The target is a tail fiber assembly protein from Vibrio.

Target sequence: MKIAYHYDYKTFIYQGECQIHKVAGYDEYILPQFSTWVAKPAFDEEAEQAKYDVKNQKWFVELKLVEVMTYHKLNHESKVFADASLVSDEYTLRKPSNQWDEWIDDAWVTNKSDKYIAEYDQVDNVRRGQYAQVCDPLFAEANIKRLQGFEGDARAIEAQALAARDKIQTENPWPTPPTN

Starting binder sequence: SNLSPEEQAEIAREATEILRQALLDAVKGFYEAVRAKYKAGEVSRETYEEAIARHKRDVAKINRFYDRRMKGI

Predicted starting complex, target first:
């Protein structure tokens, strides 16, 4: 009997081996497709793979490639590299924890002042939008009532507008400034 | 509640300047930590130059932000 060593038809990577017996009535061994009689080399099946060179009829041992997700140090864009050893200097394997992380001295460091300013401006935008939607119409209505001589109605609507303004502020608090 | 509008605005301006200085002090602390590491030979000249550029940008952004808030008083 002989041992046939199989390889993948697309990648030529070692796929296993099988025993081949003589065909009944014949004194010959028939080699299966995508196989070789050349014995596989010694390799670490966890970290390496054997690849068959059909033209030269020999195996080569190479490291397995393991894809890694990386993150651009300046703009945070993600990119997949075929293996960790192939990652270019502009990328890191460490994921930024937020959009204000900056890469300094081999670590992500949050730019706390940029974060605070952005969060403050976001709260300010939300408050302004809610004032325009809720409070401004009430003040305009109160002004109309006052022009019509309905002073009591005007004051009641103004109180309603001020209560809505206080609620908007309570529900949208300013962020806390960072400390050193 | 017994303050005139002008007195309220002055208090708001004083509070705004205190907050500006506090934020400027916070970002300066990070820059000074990197400078100390550079002088101790613990980080590269390139890392130190990056920290200088970052600090200049942070100060400019902080000042623009508080200038906007002062204008709204």
């Amino acid at each position: 009997m002989k041992i046939a060593y199989h390889y993948d038809y697309k990648t030529f990577i070692y796929q296993g081996e099988c025993q081949i017996h003589k065909v009944a009535g014949y004194d010959e061994y028939i080699l299966p497709q995508f196989s070789t009689w050349v014995a596989k080399p010694a390799f670490d099946e966890e970290a390496e793979q054997a690849k068959y060179d059909v033209k030269n009829q020999k195996w080569f041992v190479e490291l397995k490639l393991v894809e890694v997700m990386t993150y651009h140090k300046l703009n945070h864009e993600s990119k997949v590299f075929a293996d960790a050893s192939l990652v270019s200097d502009e990328y890191t394997l460490r994921k930024p924890s937020n959009q204000w992380d900056e890469w300094i001295d081999d670590a992500w460091v949050t730019n706390k002042s940029d974060k605070y300013i952005a969060e403050y401006d976001q709260v300010d935008n939300v408050r302004r939008g809610q004032y325009a939607q809720v409070c401004d119409p009430l003040f305009a209505e109160a002004n109309i009532k006052r022009l019509q001589g309905f002073e009591g109605d005007a004051r009641a609507i103004e109180a309603q507008a001020l209560a809505a303004r206080d609620k908007i502020q309570t529900e949208n608090p300013w962020p806390t400034p960072p400390t050193n | 509640s017994n303050l005139s509008p002008e007195e309220q605005a002055e208090i708001a301006r004083e509070a705004t300047e205190i907050l500006r200085q506090a934020l400027l002090d916070a970002v300066k602390g990070f820059y000074e930590a990197v400078r100390a590491k550079y002088k101790a030979g613990e980080v590269s000249r390139e890392t130190y130059e990056e920290a200088i550029a970052r600090h200049k940008r942070d100060v400019a952004k902080i000042n623009r932000f508080y200038d906007r808030r002062m204008k709204g008083i």

Nothing here is measured; every structure and every effect on binding is a prediction.

Problem: Arg69, on the binder's second helix, lies against the target's Tyr120 and hydrogen-bonds to it. Does binding survive the substitution R69L intact?

Solution: Yes, and it is predicted to improve. Leu69 gives up the hydrogen bond but stays against Tyr120. Elsewhere, binder Leu19 picks up target Tyr116 and Pro177, and binder Lys37 forms a salt bridge with target Asp105. An uncharged side chain covering the aromatic ring is probably worth more than the lost bond. This variant becomes the baseline, the design on which further substitutions are made and judged.

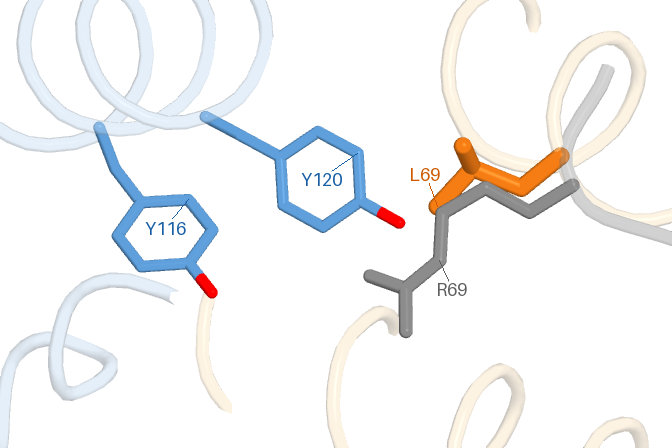
R69L beside target Tyr116 and Tyr120, with the old side chain in gray, the new one in orange and target residues in blue. These views use one predicted model apiece and draw its polar contacts as dashes; the text goes by what most predictions agree on, which may be fewer bonds.

Problem: Ala26, on the binder's first helix, touches target Pro178. On its second helix, Arg57 grazes target Glu102, and Phe65 rests on target Tyr116, Ile117 and Tyr120. After A26L+R57E+F65A, how well does this binder bind?

Solution: Probably far less well than before, and no reliable bound arrangement emerges. Removing a large ring from a hydrophobic patch is a plausible cause, though an acid near Glu102 or extra bulk at position 26 could contribute. The baseline stands.

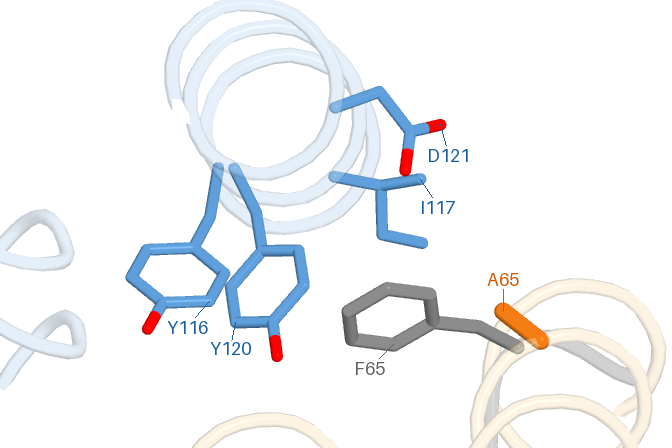
F65A, overlaid on the baseline pose, with target Tyr116, Ile117, Tyr120 and Asp121.

Problem: The binder's Asn2, in a loop, and Arg35, on the first helix, make no lasting contact with the target. Does N2E+R35E weaken binding?

Solution: No, it strengthens predicted binding. Neither glutamate settles against the target, so contacts do not explain the gain, and neither can be credited alone. Both enter the baseline.

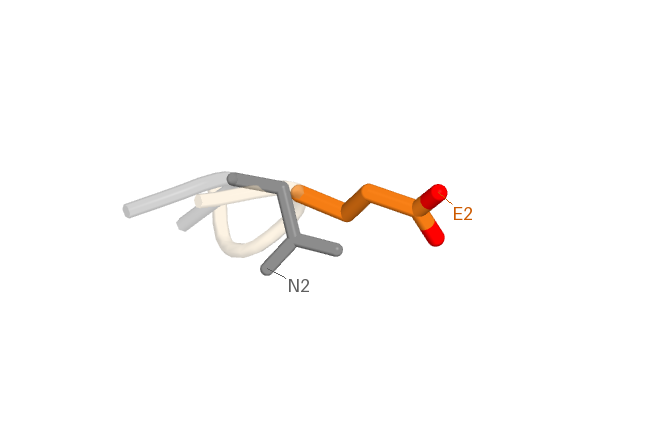
N2E, with no target residue near enough to draw.

Problem: Binder Ala26 touches target Pro178, and binder Leu69 covers target Tyr120. Relative to the baseline, is the A26I+L69Y variant a tighter or a looser binder?

Solution: Neither; computed affinity roughly matches. Ile26 reaches target Lys112, Pro178, Thr179 and Asn180. Tyr69 lies against target Tyr120 and Asp124 and hydrogen-bonds to Asp121 and Asp124. Binder Leu19 gains Tyr120, while binder Phe65 loses target Tyr116. More contacts need not mean a better design, and the pair is set aside.

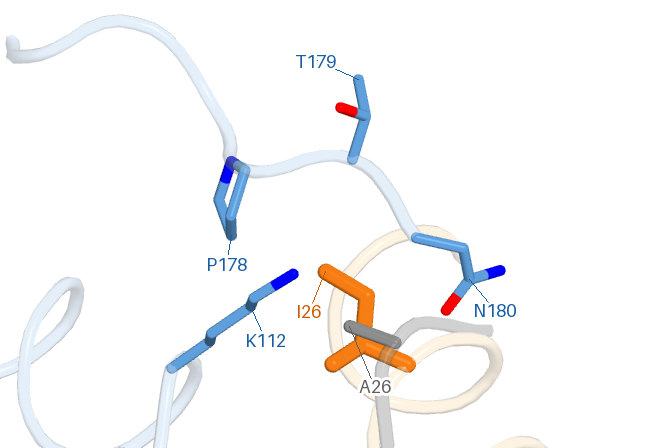
A26I with target Lys112, Pro178, Thr179 and Asn180.

Problem: On the binder's second helix, Arg57 now forms a salt bridge with target Glu102, and Arg68 forms one with target Asp121. Does binding survive R57Y+R68N intact?

Solution: No, it is predicted to weaken sharply, leaving the binder's placement uncertain. Neutral side chains cannot replace those charge pairs, which may explain the loss, but this round cannot say which arginine matters more. Both arginines stay.

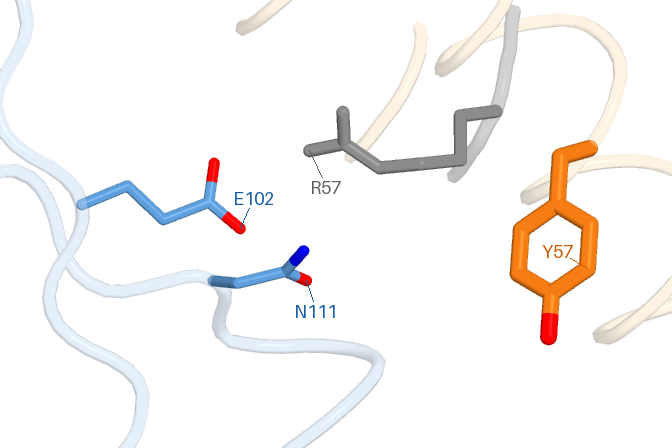
R57Y with target Glu102 and Asn111.

Problem: Binder Asp25, on the first helix, touches target Asn180. On the second, Arg54 lies against target Glu102 in a salt bridge, and Phe65 covers target Tyr116, Ile117 and Tyr120. After D25G+R54Y+F65M, how well does this binder bind?

Solution: Probably much less well, with no dependable complex to inspect. Glycine can destabilize a helix, tyrosine lacks arginine's charge, and methionine lacks a flat ring, so any of the three could be responsible. None is kept.

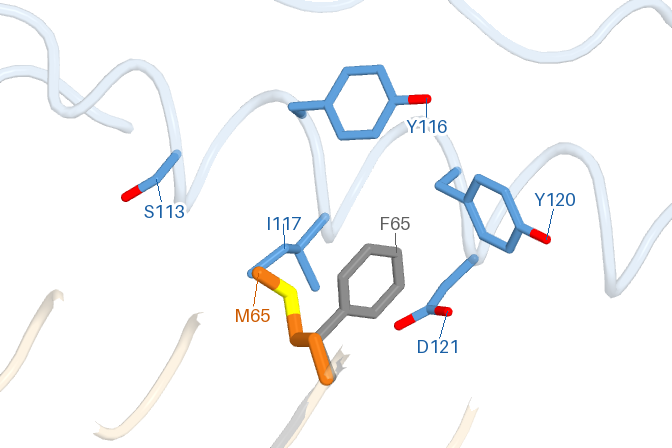
F65M, overlaid on the baseline pose, with target Ser113, Tyr116, Ile117, Tyr120 and Asp121.

Problem: Binder Phe30, on the first helix, sits on the target's strand residues Ile104 and Val109, while binder Phe65 sits on its helical patch of Tyr116, Ile117 and Tyr120. Does F30Y+F65R weaken binding?

Solution: Yes, the predicted loss is large, and the binder finds no convincing position. A charge on the hydrophobic patch is likely to be costly, although the new hydroxyl at position 30 may share the blame. The baseline is unchanged.

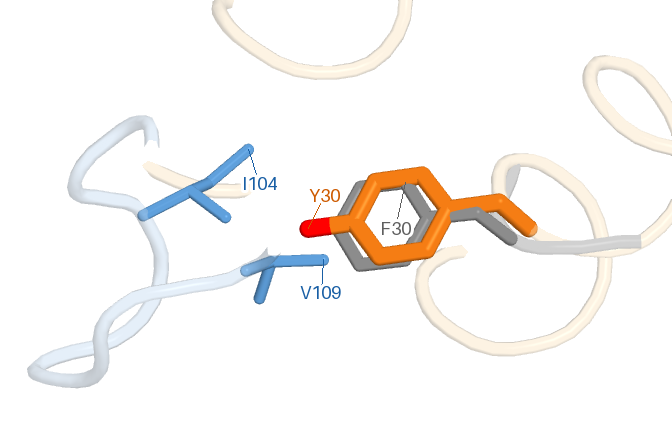
F30Y, overlaid on the baseline pose, with target Ile104 and Val109.

Problem: Lys71, near the end of the binder's second helix, has no regular partner on the target. Is the K71A variant a tighter or a looser binder than the baseline?

Solution: Neither; predicted affinity is about the same. Ala71 has no partner either, which suggests that the interface asks little of this position. The substitution is not adopted in this round.

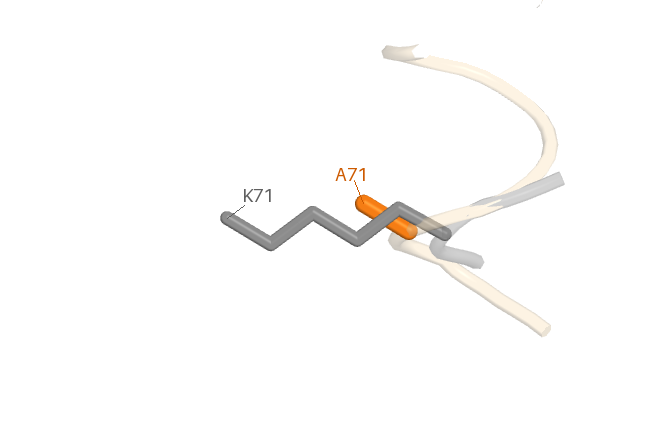
K71A, with no target residue close enough to show.

Problem: On the binder's second helix, Lys61 forms a salt bridge with target Asp114, and Phe65 presses against target Tyr116, Ile117 and Tyr120. Does binding survive K61R+F65Y intact?

Solution: No, modelled binding weakens greatly, and no trustworthy pose results. Both changes are conservative, yet a buried hydroxyl needs a partner and arginine needs more room than lysine. Either might upset a close fit, and both are dropped.

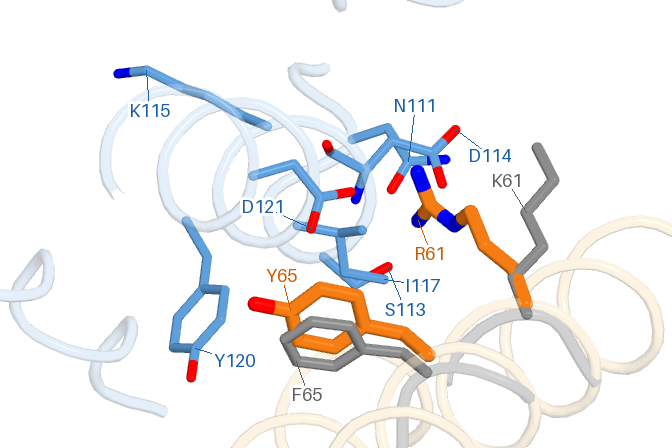
K61R+F65Y, overlaid on the baseline pose, with target Asn111, Ser113, Asp114, Lys115, Ile117, Tyr120 and Asp121.

Problem: Binder Ala26 touches target Pro178. On the binder's second helix, Asp58 hydrogen-bonds to target Asn111 close to the like charges of target Glu102 and Asp114, and Gly72 makes no consistent contact. After A26S+D58N+G72R, how well does this binder bind?

Solution: Probably about as well as before. Ser26 keeps Pro178, and Asn58 keeps the hydrogen bond without the repulsion. Arg72 pairs with target Asp124 but approaches the positive target Arg128, and binder Arg57 loses its bridge to Glu102. Gains and costs may cancel. The baseline stays.

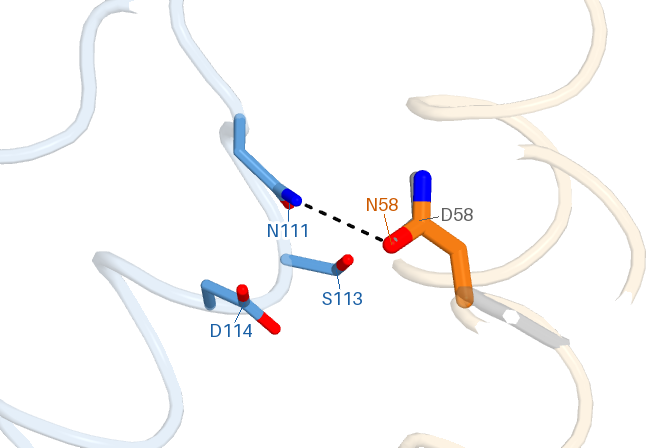
D58N with target Asn111, Ser113 and Asp114.

Problem: Leu19, on the binder's first helix, nestles against target Tyr116 and Pro177. Does L19F weaken binding?

Solution: Yes, it is predicted to. Phe19 keeps only Pro177, and binder Phe65 also loses touch with Tyr116. The larger, rigid ring seems to fit this spot less comfortably than leucine, which is retained.

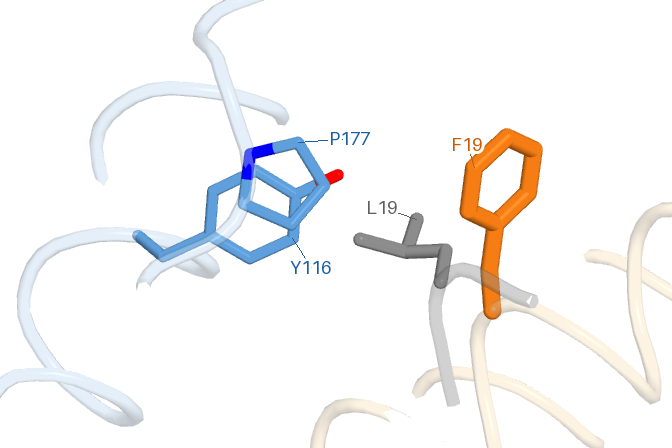
L19F with target Tyr116 and Pro177.

Problem: Binder Ala26 touches target Pro178, binder Phe30 rests on target Ile104 and Val109, and binder Lys71 has no steady partner. Relative to the baseline, is A26V+F30T+K71A a tighter or a looser binder?

Solution: Tighter, by prediction. Val26 contacts target Lys112, Pro178 and Thr179, while Thr30 only brushes Ile104 and Val109, and binder Arg57 loses its bridge to target Glu102. Since K71A alone changes little, the gain probably involves position 26, position 30 or both. Added contact at 26 may not be enough, because the Ile26 variant has that too without improving. All three substitutions join the baseline.

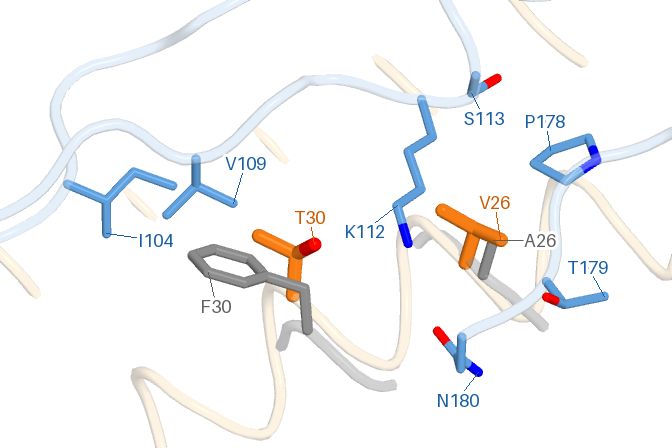
A26V+F30T with target Ile104, Val109, Lys112, Ser113, Pro178, Thr179 and Asn180.

Problem: Thr47, early in the binder's second helix, leans on Asp105 in a target loop. Does binding survive T47K intact?

Solution: Yes, predicted binding is essentially intact. Despite its opposite charge, Lys47 makes no lasting contact with Asp105. The binder's loop residue Val43 also leaves that aspartate, while binder Lys37 settles against it, perhaps compensating. Binder Val26 trades target Lys112 for Asn180. The baseline keeps Thr47.

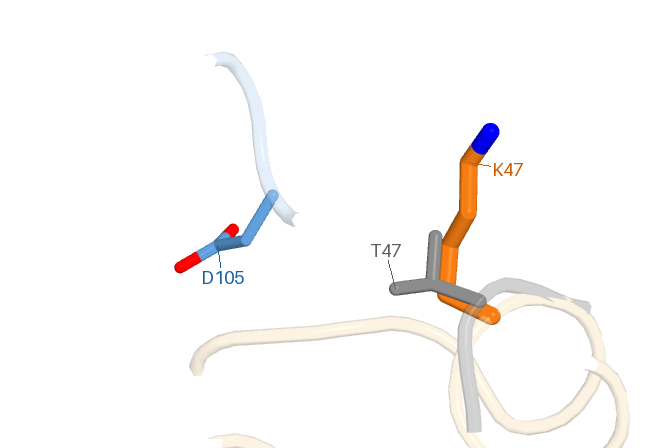
T47K with target Asp105.

Problem: Binder Asp25 now has a backbone hydrogen bond with target Asn180, and binder Arg68 has its salt bridge with target Asp121. After D25F+R68E, how well does this binder bind?

Solution: Probably far less well, and the complex cannot be modelled with confidence. Glu68 would turn attraction to Asp121 into repulsion, a reading consistent with the earlier round that removes Arg68, though bulky Phe25 may also interfere. Neither is carried forward.

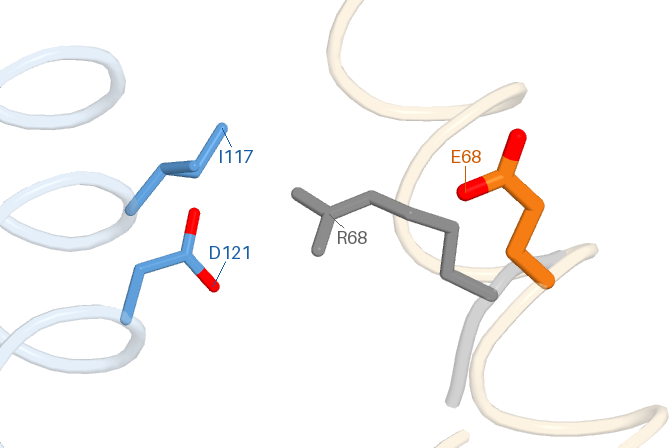
R68E, overlaid on the baseline pose, with target Ile117 and Asp121.

Problem: Leu23, on the binder's first helix, fits against target Ser113, Tyr116 and Pro178, and binder Phe65 against target Tyr116, Ile117 and Tyr120. Does L23K+F65Q weaken binding?

Solution: Yes, expected binding falls steeply, with no well-defined docking. Both substitutions bring polar groups to a largely nonpolar surface, where shedding water probably goes unrewarded. Their separate effects are unknown, and the baseline holds.

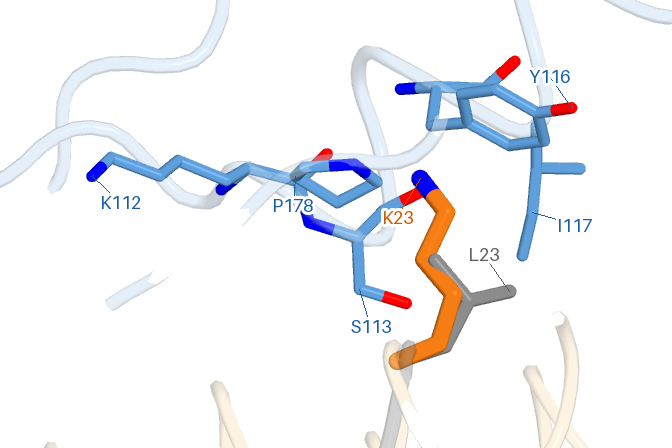
L23K, overlaid on the baseline pose, with target Lys112, Ser113, Tyr116, Ile117 and Pro178.

Problem: On the binder's first helix, Leu19 touches target Tyr116 and Pro177, and Lys37 pairs with target Asp105. On its second, Ile62 meets target Ser113. Is L19F+K37R+I62F a tighter or a looser binder than the baseline?

Solution: Much looser, as computed. Phe19 keeps both partners this time, Arg37 preserves the salt bridge, and binder Arg54 adds packing against target Glu102. Phe62, however, leaves Ser113 and merely skims target Ile117. L19F is already unfavorable alone, and a poorly fitting ring at 62 may add to the cost, though that is not tested separately. None is adopted.

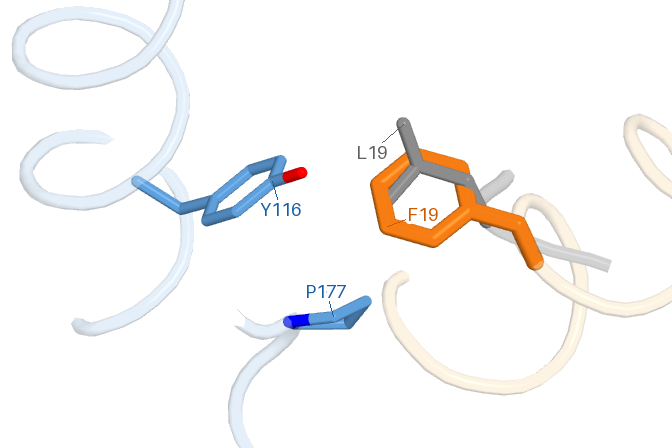
L19F with target Tyr116 and Pro177.

The best design of the series carries N2E+A26V+F30T+R35E+R69L+K71A. Its interface is modelled with confidence, and it is predicted to bind far better than the starting design.

Its sequence: SELSPEEQAEIAREATEILRQALLDVVKGTYEAVEAKYKAGEVSRETYEEAIARHKRDVAKINRFYDRLMAGI

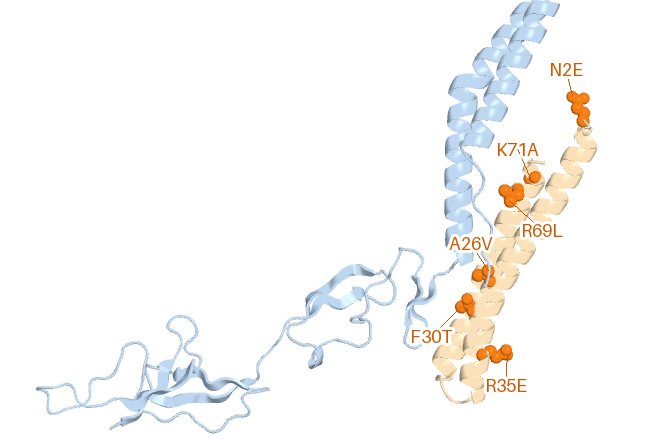
The whole final complex, with the target in pale blue, the binder in pale orange and side chains that differ from the start as orange spheres.

What, then, does this target want? The predictions favor nonpolar cover for its helical Tyr116, Ile117 and Tyr120 and for the neighboring Pro177 and Pro178. The binder supplies this with Phe65, Leu19, Leu23 and Val26, with leucine in preference to arginine at 69, and with Ile62 against target Ser113. A large ring at binder position 30 is dispensable, at least when threonine there accompanies Val26.

Around that core, the predictions favor positive side chains facing the target's acids: binder Lys37 with Asp105, Arg54 with Glu102, Lys61 with Asp114, and Arg68 with Asp121. The salt bridge from binder Arg57 appears expendable. Away from the interface, glutamates at binder positions 2 and 35 are favored as a pair.

The predictions argue against phenylalanine at binder position 19, and possibly against a ring at 62 or a charge at 23. Above all, they favor keeping the binder's Phe65 and Arg68. Neither is ever changed alone, but every variant that replaces either is predicted to bind far worse.